The target was the DUF306 domain-containing protein from Cereibacter changlensis.

Target sequence: MTGMPYPKSVSVIRGEERLTGCGGDPLSLLQGDWQVTRLEGMPSSGLTLEVAGDRLAGRSACNRYTTALTLTGETLTVAAPAATRMACPAAAMQTEAAFSALLGRVSGFDLGSDGALLLLGEGKELLRATR

Starting nanobody, numbered sequentially along the chain: QVQLVESGGGVVQTGDSLMLSCTVSGHISSNALMGWFRQTPRKQREFVAAIYRDDGFTIYGNSVKGRFTVSRDNAKNMVYLRMNSLKPEDTAVYFCAVKQGDGFSGFYRGKLAYWGQGTQVTVSS

Backbone model:
Amino acid sequence: MTGMPYPKSVSVIRGEERLTGCGGDPLSLLQGDWQVTRLEGMPSSGLTLEVAGDRLAGRSACNRYTTALTLTGETLTVAAPAATRMACPAAAMQTEAAFSALLGRVSGFDLGSDGALLLLGEGKELLRATR
Amino acid sequence: QVQLVESGGGVVQTGDSLMLSCTVSGHISSNALMGWFRQTPRKQREFVAAIYRDDGFTIYGNSVKGRFTVSRDNAKNMVYLRMNSLKPEDTAVYFCAVKQGDGFSGFYRGKLAYWGQGTQVTVSS
Repeated sequence: MTGMPYPKSVSVIRGEERLTGCGGDPLSLLQGDWQVTRLEGMPSSGLTLEVAGDRLAGRSACNRYTTALTLTGETLTVAAPAATRMACPAAAMQTEAAFSALLGRVSGFDLGSDGALLLLGEGKELLRATR
Repeated sequence: QVQLVESGGGVVQTGDSLMLSCTVSGHISSNALMGWFRQTPRKQREFVAAIYRDDGFTIYGNSVKGRFTVSRDNAKNMVYLRMNSLKPEDTAVYFCAVKQGDGFSGFYRGKLAYWGQGTQVTVSS
């Protein structure tokens, strides 16, 4: 172990021909256009998580939003989003508000055995999405 | 089929501004994503900016946010990239791209997208 140069894993990443490569996109597992199916355990619609690189964008009910993702170790942070501000029906506005607040509580993620994305906060599922 | 033609590239000095244009011909869905990528000789193709055709919402790559502005004119089927405060690092071939339907991740990866031939931008020190 002494004197061994880092980073020896670079060649494995190149052999896999990933678009982002090792060290270029630590968020590779999150990439995709996800539909949110549950928000704090309740079924939901009209919410998307469109992850590309370190950027998160999508629909928040009738509005669009964009924000940044940061993954440090296993900690995922979602920055405060920029969004359009169209007026929506009251139920959609409540869903949008809940979703926006929820993003600020995210601290991690996981992938279910069915391939679903789970966004986590304080060890519990905050939302669930499929692609 | 969709065809894309870029124009407006050239040689400029550090700090200059430049505007690229992209003419889009063919049928484009109302919810299409349109935008720009760039390629340097030593790096993979880099996402620059995107705009949603239907509502004009924009997304920028980290290296250009605050300096570049993407816009569109749906009546003319045009996509634009205004580049301010240019740096030598912005030297690249710039490609216009369109993806039918929304889905930013699909656009970002370039799958199911139409591409122009590119226009060279060179920023001298």

All structures and binding effects here are computed estimates that only experiments could confirm.

## Step 1: G106S

G106S was predicted to improve binding greatly. In the binder's CDR3, Gly106 had only grazed target Asp33, whereas Ser106 hydrogen-bonded to it through both backbone and side chain. Neighbouring Ser105 also packed against that aspartate. A small hydroxyl suits a nearby carboxylate, and the new bonds probably outweighed the loss of binder Asp55's packing on target Arg64 and binder Asn62's hydrogen bond to target Asp54. This variant became the incumbent.

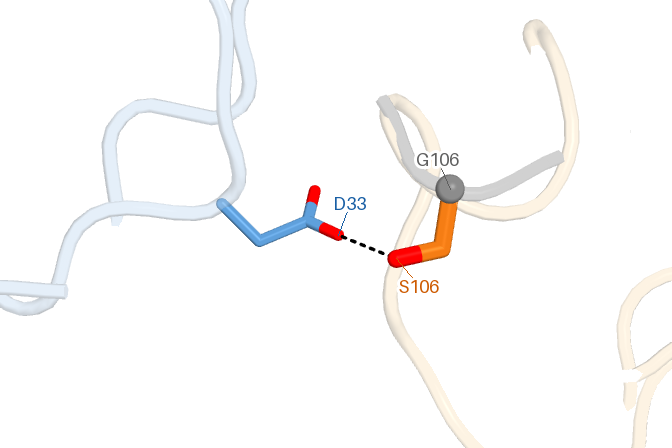
G106S beside target Asp33, with the old side chain in gray, the new one in orange and target residues in blue. The close-ups each come from a single predicted structure, whose polar contacts are dashed; the text counts only contacts that most of the models share.

## Step 2: Y52D

The sequence containing Y52D was predicted to bind far more loosely than the incumbent. Tyr52, in CDR2, had packed against target Arg64. Asp52 formed a salt bridge with that arginine, but the pose shifted. Binder Asp54 lost its salt bridges to target Arg59 and Arg64, and binder Phe57 left target Ala83. A ring can lie broadly against an arginine, and an added charge apparently could not replace that support.

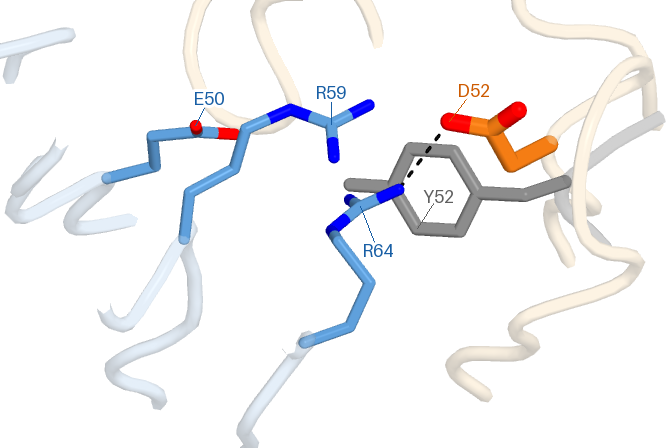
Y52D with target Glu50, Arg59 and Arg64.

## Step 3: F104N

With F104N in place, modelled binding was much weaker than for the incumbent. Phe104, in CDR3, had packed on target Ala52, Arg55 and Ala57 while its backbone hydrogen-bonded to target Asp33 and Glu50. Asn104 merely brushed target Gln35 in a shifted pose, where binder Phe47 took over the packing on target Ala52 and Arg55. A small amide seemed a poor match for a surface of alanine methyls and an arginine's long side chain.

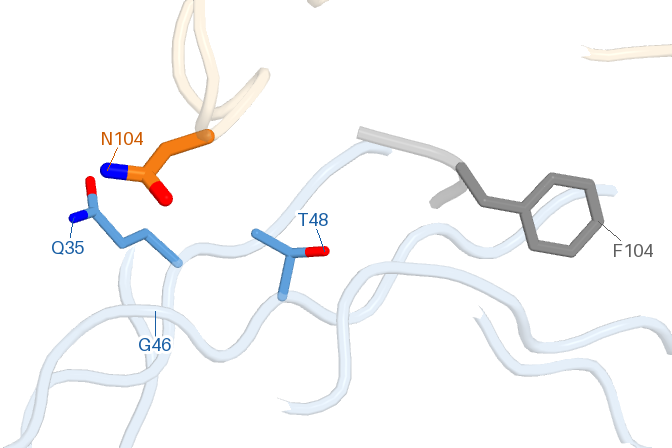
F104N with target Gln35, Gly46 and Thr48, the old binder laid onto the new pose.

## Step 4: D55E

The computed interaction between the target and the D55E variant suffered badly. Asp55, in CDR2, had a salt bridge with target Arg64. Glu55 kept it, packed on the same residue and reached target Arg59 for another, while binder Ser105 stopped packing on target Asp33. These contacts did not explain so large a drop, though the position may need aspartate's short reach as well as its charge.

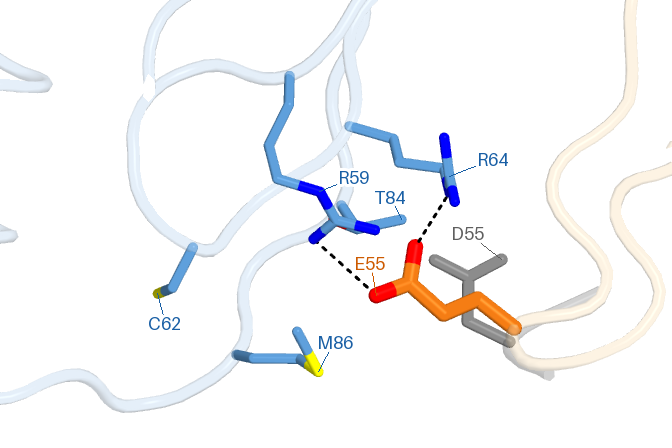
D55E with target Arg59, Cys62, Arg64, Thr84 and Met86.

## Step 5: Y52R

Y52R weakened predicted binding severely. The variant could not be placed on the target with confidence, so there were no reliable new contacts to read. The mutation removed the ring that had rested on target Arg64, and a positive charge beside that arginine may have added repulsion.

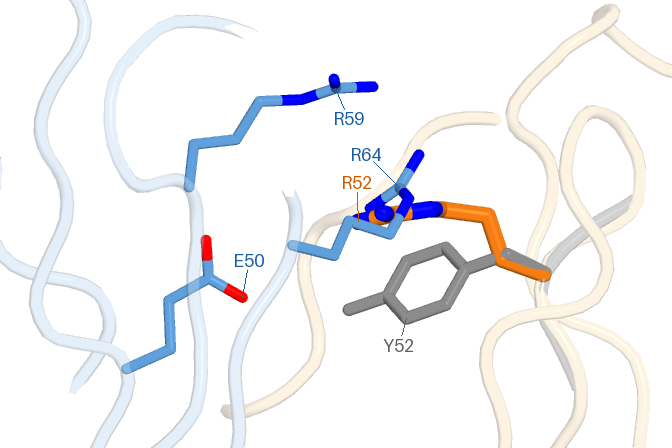
Y52R with target Glu50, Arg59 and Arg64, the variant laid onto the earlier design's pose.

## Step 6: Y52L

The sequence carrying Y52L was expected to bind much more loosely than the incumbent. Its binding mode was also uncertain. Leucine brought no charge, so electrostatics alone could not account for this position's sensitivity. Packing on target Arg64 more likely depended on tyrosine's flat ring, and perhaps its hydroxyl, than on hydrophobicity in general.

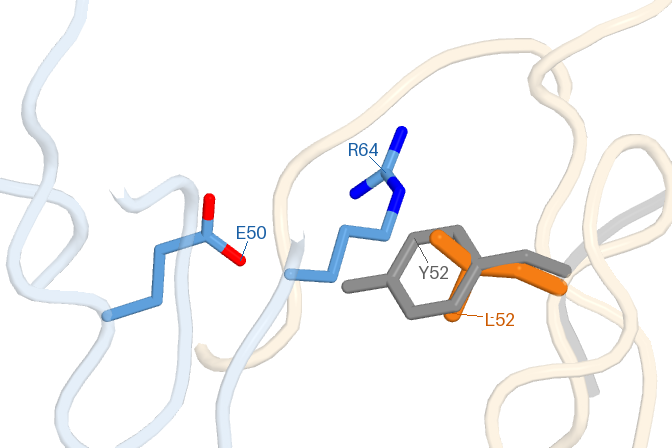
Y52L with target Glu50 and Arg64.

## Step 7: D55W

With D55W, predicted binding fell far below the incumbent's. Trp55 packed on target Arg64 and Thr84 but gave up the aspartate's salt bridge. Binder Tyr52 gained a hydrogen bond to target Glu50, yet binder Asp102 came close to that same negative charge. In CDR3, Phe104 lost its packing on target Arg55 and Tyr108 left target Gly53. Taken with D55E, this suggested that a larger side chain here disturbed the fit even when it added local contacts.

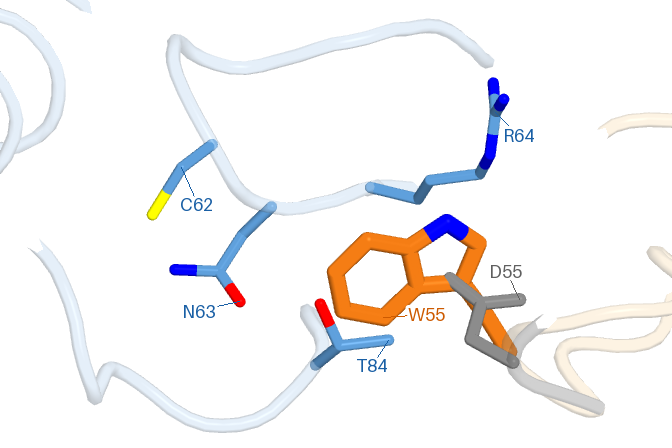
D55W with target Cys62, Asn63, Arg64 and Thr84.

## Step 8: N31R

The modelled interaction with the N31R variant was essentially unaffected. Asn31, in CDR1, had only skimmed target Arg64, and Arg31 made no lasting contact. Binder Asn62 regained its hydrogen bond to target Asp54, to no evident benefit. The position seemed peripheral enough to tolerate a long, charged residue, and the mutation was not kept.

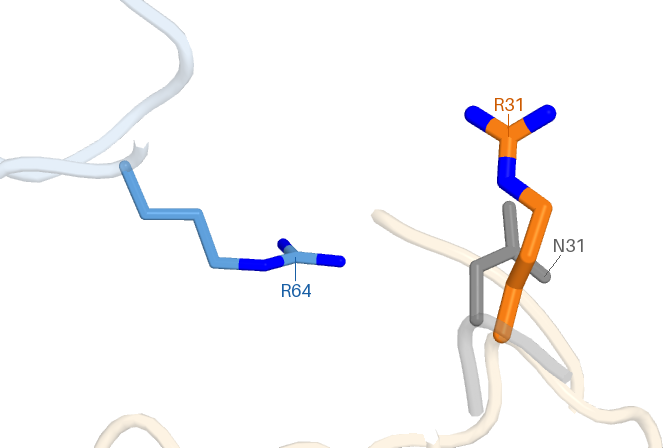
N31R with target Arg64.

## Step 9: D102Q

D102Q had no appreciable effect on predicted binding. Asp102, in CDR3, had formed salt bridges with target Arg59 and Arg64, which neutral Gln102 touched only lightly. The hydrogen bond from binder Asn62 to target Asp54 again appeared. Exposed salt bridges often barely repay the cost of displacing water, which may be why these were dispensable. The incumbent kept Asp102.

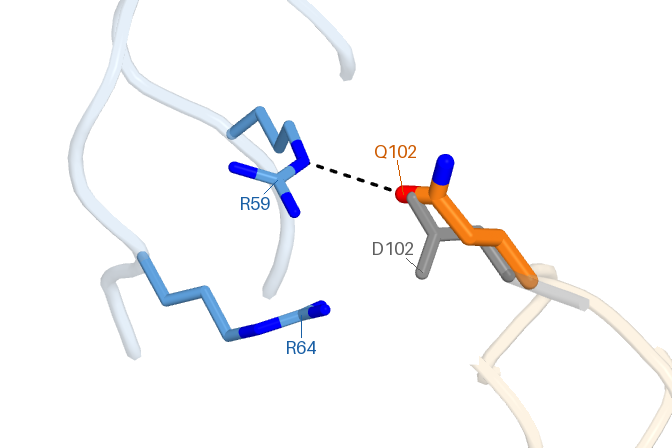
D102Q with target Arg59 and Arg64.

## Step 10: Y108V

The sequence containing Y108V was predicted to bind the target more tightly. Tyr108, in CDR3, had packed on target Ala52 and Gly53, and Val108 kept only the alanine contact. Elsewhere, binder Ile59 gained packing on target Thr66, binder Phe104 packed on target Glu50, and binder Asn62 hydrogen-bonded to target Asp54. A compact hydrophobic side chain was apparently enough for the alanine and may have let the rest of the binder settle closer. The new incumbent carried G106S+Y108V.

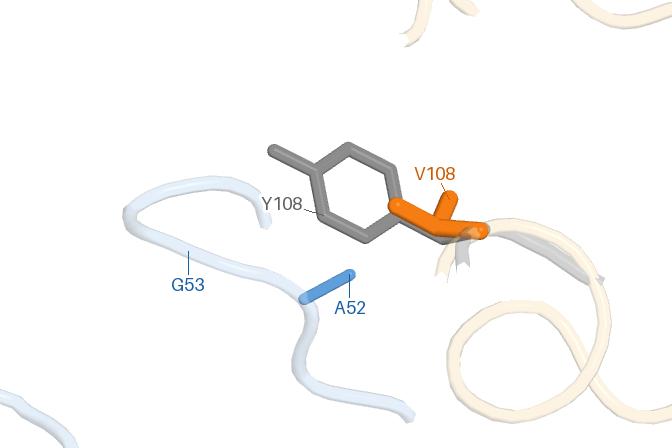
Y108V with target Ala52 and Gly53.

## Step 11: F104G

With F104G in place, computed binding was far weaker than for the incumbent. Gly104 held none of the phenylalanine's packing or backbone hydrogen bonds, and the pose moved. Binder Ser105 lost its contacts with target Gly32 and its backbone bond to target Asp33. Binder Phe47 again moved onto target Ala52 and Arg55, and binder Lys99 paired with target Asp33, without making up the loss. The ring probably helped position the surrounding loop.

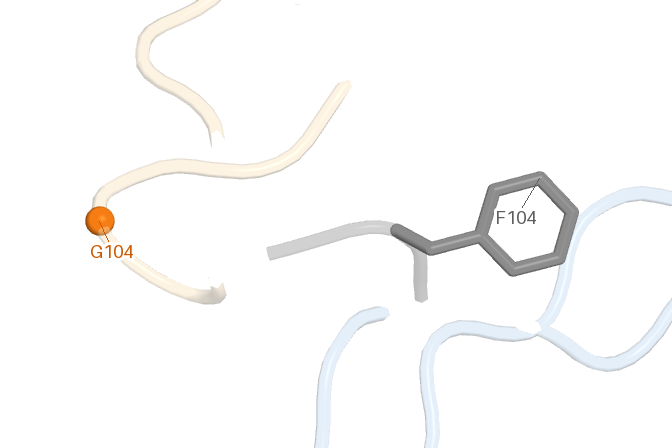
F104G with the old binder laid onto the new pose and no target residue near enough to draw.

## Step 12: S29P

The predicted interaction between the target and the S29P variant was about unchanged. Neither serine nor proline at this CDR1 position made steady contact with the target. Proline restricts the backbone, but that seemed to matter little away from the interface. Ser29 stayed in the incumbent.

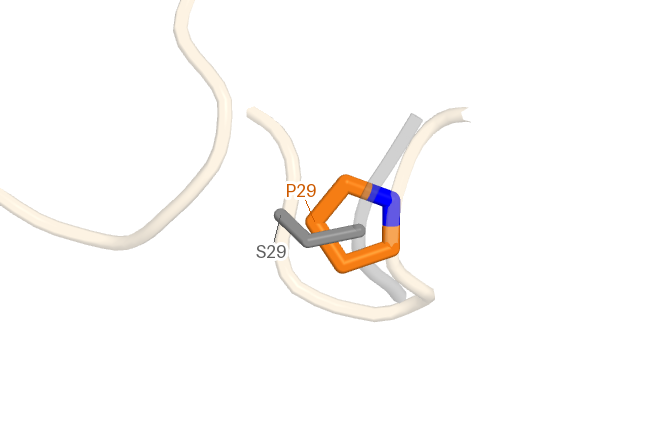
S29P, with no target residue close enough to be shown.

## Step 13: F104N

F104N, this time on the G106S+Y108V background, weakened predicted binding sharply. Asn104 had no stable target contact where the ring had covered target Glu50, Ala52, Arg55 and Ala57. In the altered pose, binder Lys99 formed salt bridges with target Asp33 and Glu50, while binder Asp102 lost its bridge to target Arg64 and binder Ser105 its hydrogen bond to target Gly32. Val108 had evidently not reduced the need for the ring.

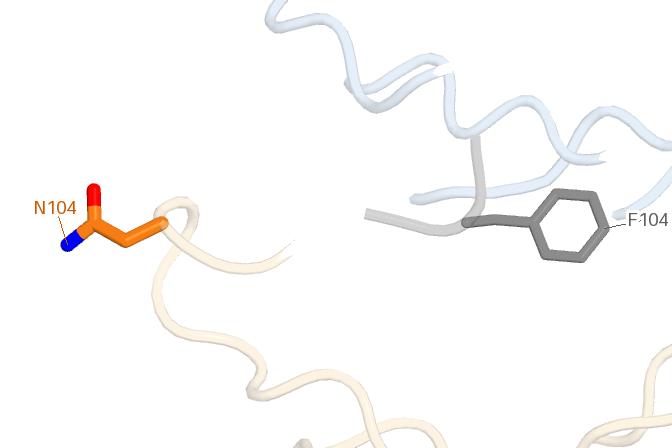
F104N with the old binder superposed on the new pose and no target residue within drawing range.

## Step 14: D55F

The sequence containing D55F was modelled as binding far more loosely than the incumbent. No trustworthy pose emerged. Phenylalanine could not form the salt bridge to target Arg64 and, like glutamate and tryptophan, was larger than aspartate. Together, these variants pointed to a need for a short acidic side chain.

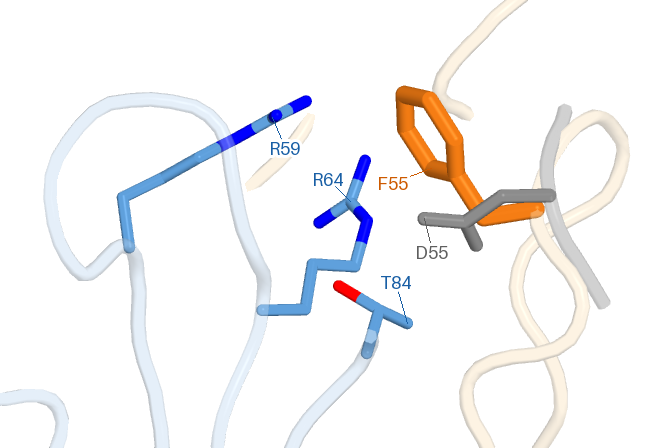
D55F with target Arg59, Arg64 and Thr84, the variant laid onto the earlier design's pose.

## Step 15: F104L

With F104L, expected binding was much weaker than for the incumbent. Leu104 preserved the backbone hydrogen bonds to target Asp33 and Glu50 and still packed on Glu50, but no longer covered target Ala52, Arg55 or Ala57. Among other changes, binder Phe57 lost target Ala83 and binder Asp102 approached the like charge of target Glu50. Because the backbone bonds survived, this was the clearest hint that the ring's broad packing mattered in its own right.

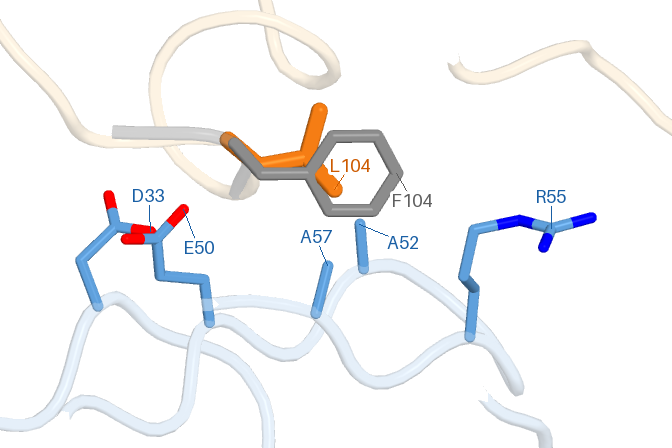
F104L with target Asp33, Glu50, Ala52, Arg55 and Ala57.

## Step 16: S106L

The predicted interaction with the S106L variant suffered heavily. Ser106 had hydrogen-bonded to target Asp33, whereas Leu106 made no persistent contact. The pose shifted, and binder Phe104 lost its own backbone bond to that aspartate. Leucine has no hydroxyl to offer a carboxylate, and its bulk probably kept the loop's backbone away too.

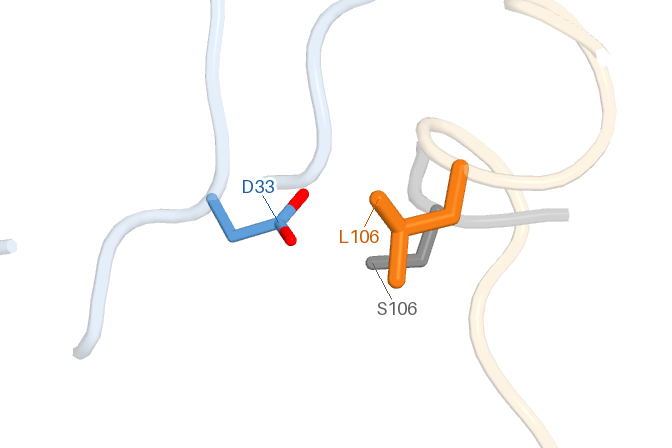
S106L with target Asp33.

## Step 17: G103R

G103R weakened predicted binding. Gly103, in CDR3, had only glancing contact with target Asp33 and Glu50, and Arg103 formed no salt bridge with either despite its opposite charge. In a shifted pose, binder Ser105 gained a hydrogen bond to target Asp33, but binder Phe104 lost its backbone bond there and its packing on target Glu50. Binder Ile59 also left target Arg55. Glycine's small size or flexibility may have helped seat the neighbouring ring.

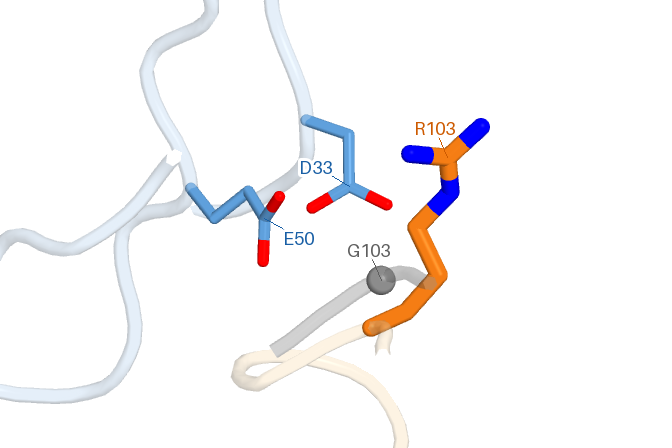
G103R with target Asp33 and Glu50.

## Step 18: Y52E

The sequence containing Y52E was predicted to bind far more loosely than the incumbent. The model gave no dependable placement on the target. Although longer than aspartate, glutamate was no substitute for the ring on target Arg64 either, reinforcing the inference that this position relied on tyrosine's shape.

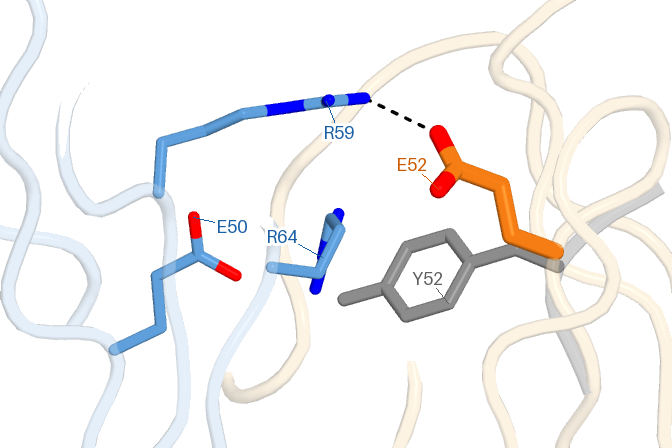
Y52E with target Glu50, Arg59 and Arg64.

## The final design

The best design was G106S+Y108V, with a confidently modelled interface and predicted binding far stronger than at the start.

Final sequence: QVQLVESGGGVVQTGDSLMLSCTVSGHISSNALMGWFRQTPRKQREFVAAIYRDDGFTIYGNSVKGRFTVSRDNAKNMVYLRMNSLKPEDTAVYFCAVKQGDGFSSFVRGKLAYWGQGTQVTVSS

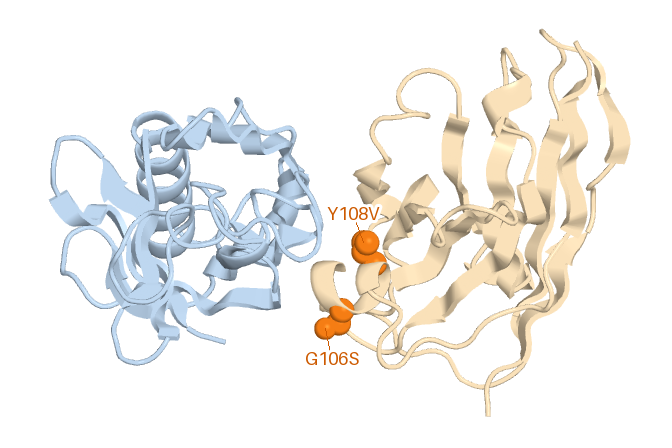
The whole final complex, with the target in pale blue, the binder in pale orange and the side chains at binder positions 106 and 108 as orange spheres.

## What this target wants

The predictions favored a CDR3 fitted closely against the target's strands. Binder Phe104 supplied an aromatic ring across target Glu50, Ala52, Arg55 and Ala57, while binder Ser105 and Ser106 offered small polar side chains and backbone hydrogen bonds around target Gly32 and Asp33. Glycine was preferred to arginine at binder position 103, and compact valine to tyrosine at 108.

Around target Arg64, the predictions favored tyrosine at binder position 52 and a short acid, aspartate, at 55. Binder Asp54 also paired with that arginine, and binder Phe57 packed on target Arg64 to Thr66 and Ala82 to Thr84, though neither was varied. Binder positions 29, 31 and 102 tolerated the substitutions tried.

The changes to avoid, by these predictions, were removing the ring at binder position 52 or 104, enlarging 55, and putting bulk at 103 or 106. Adding a complementary charge near the target's arginines or acids was not enough, and preserving the close fit appeared to matter more.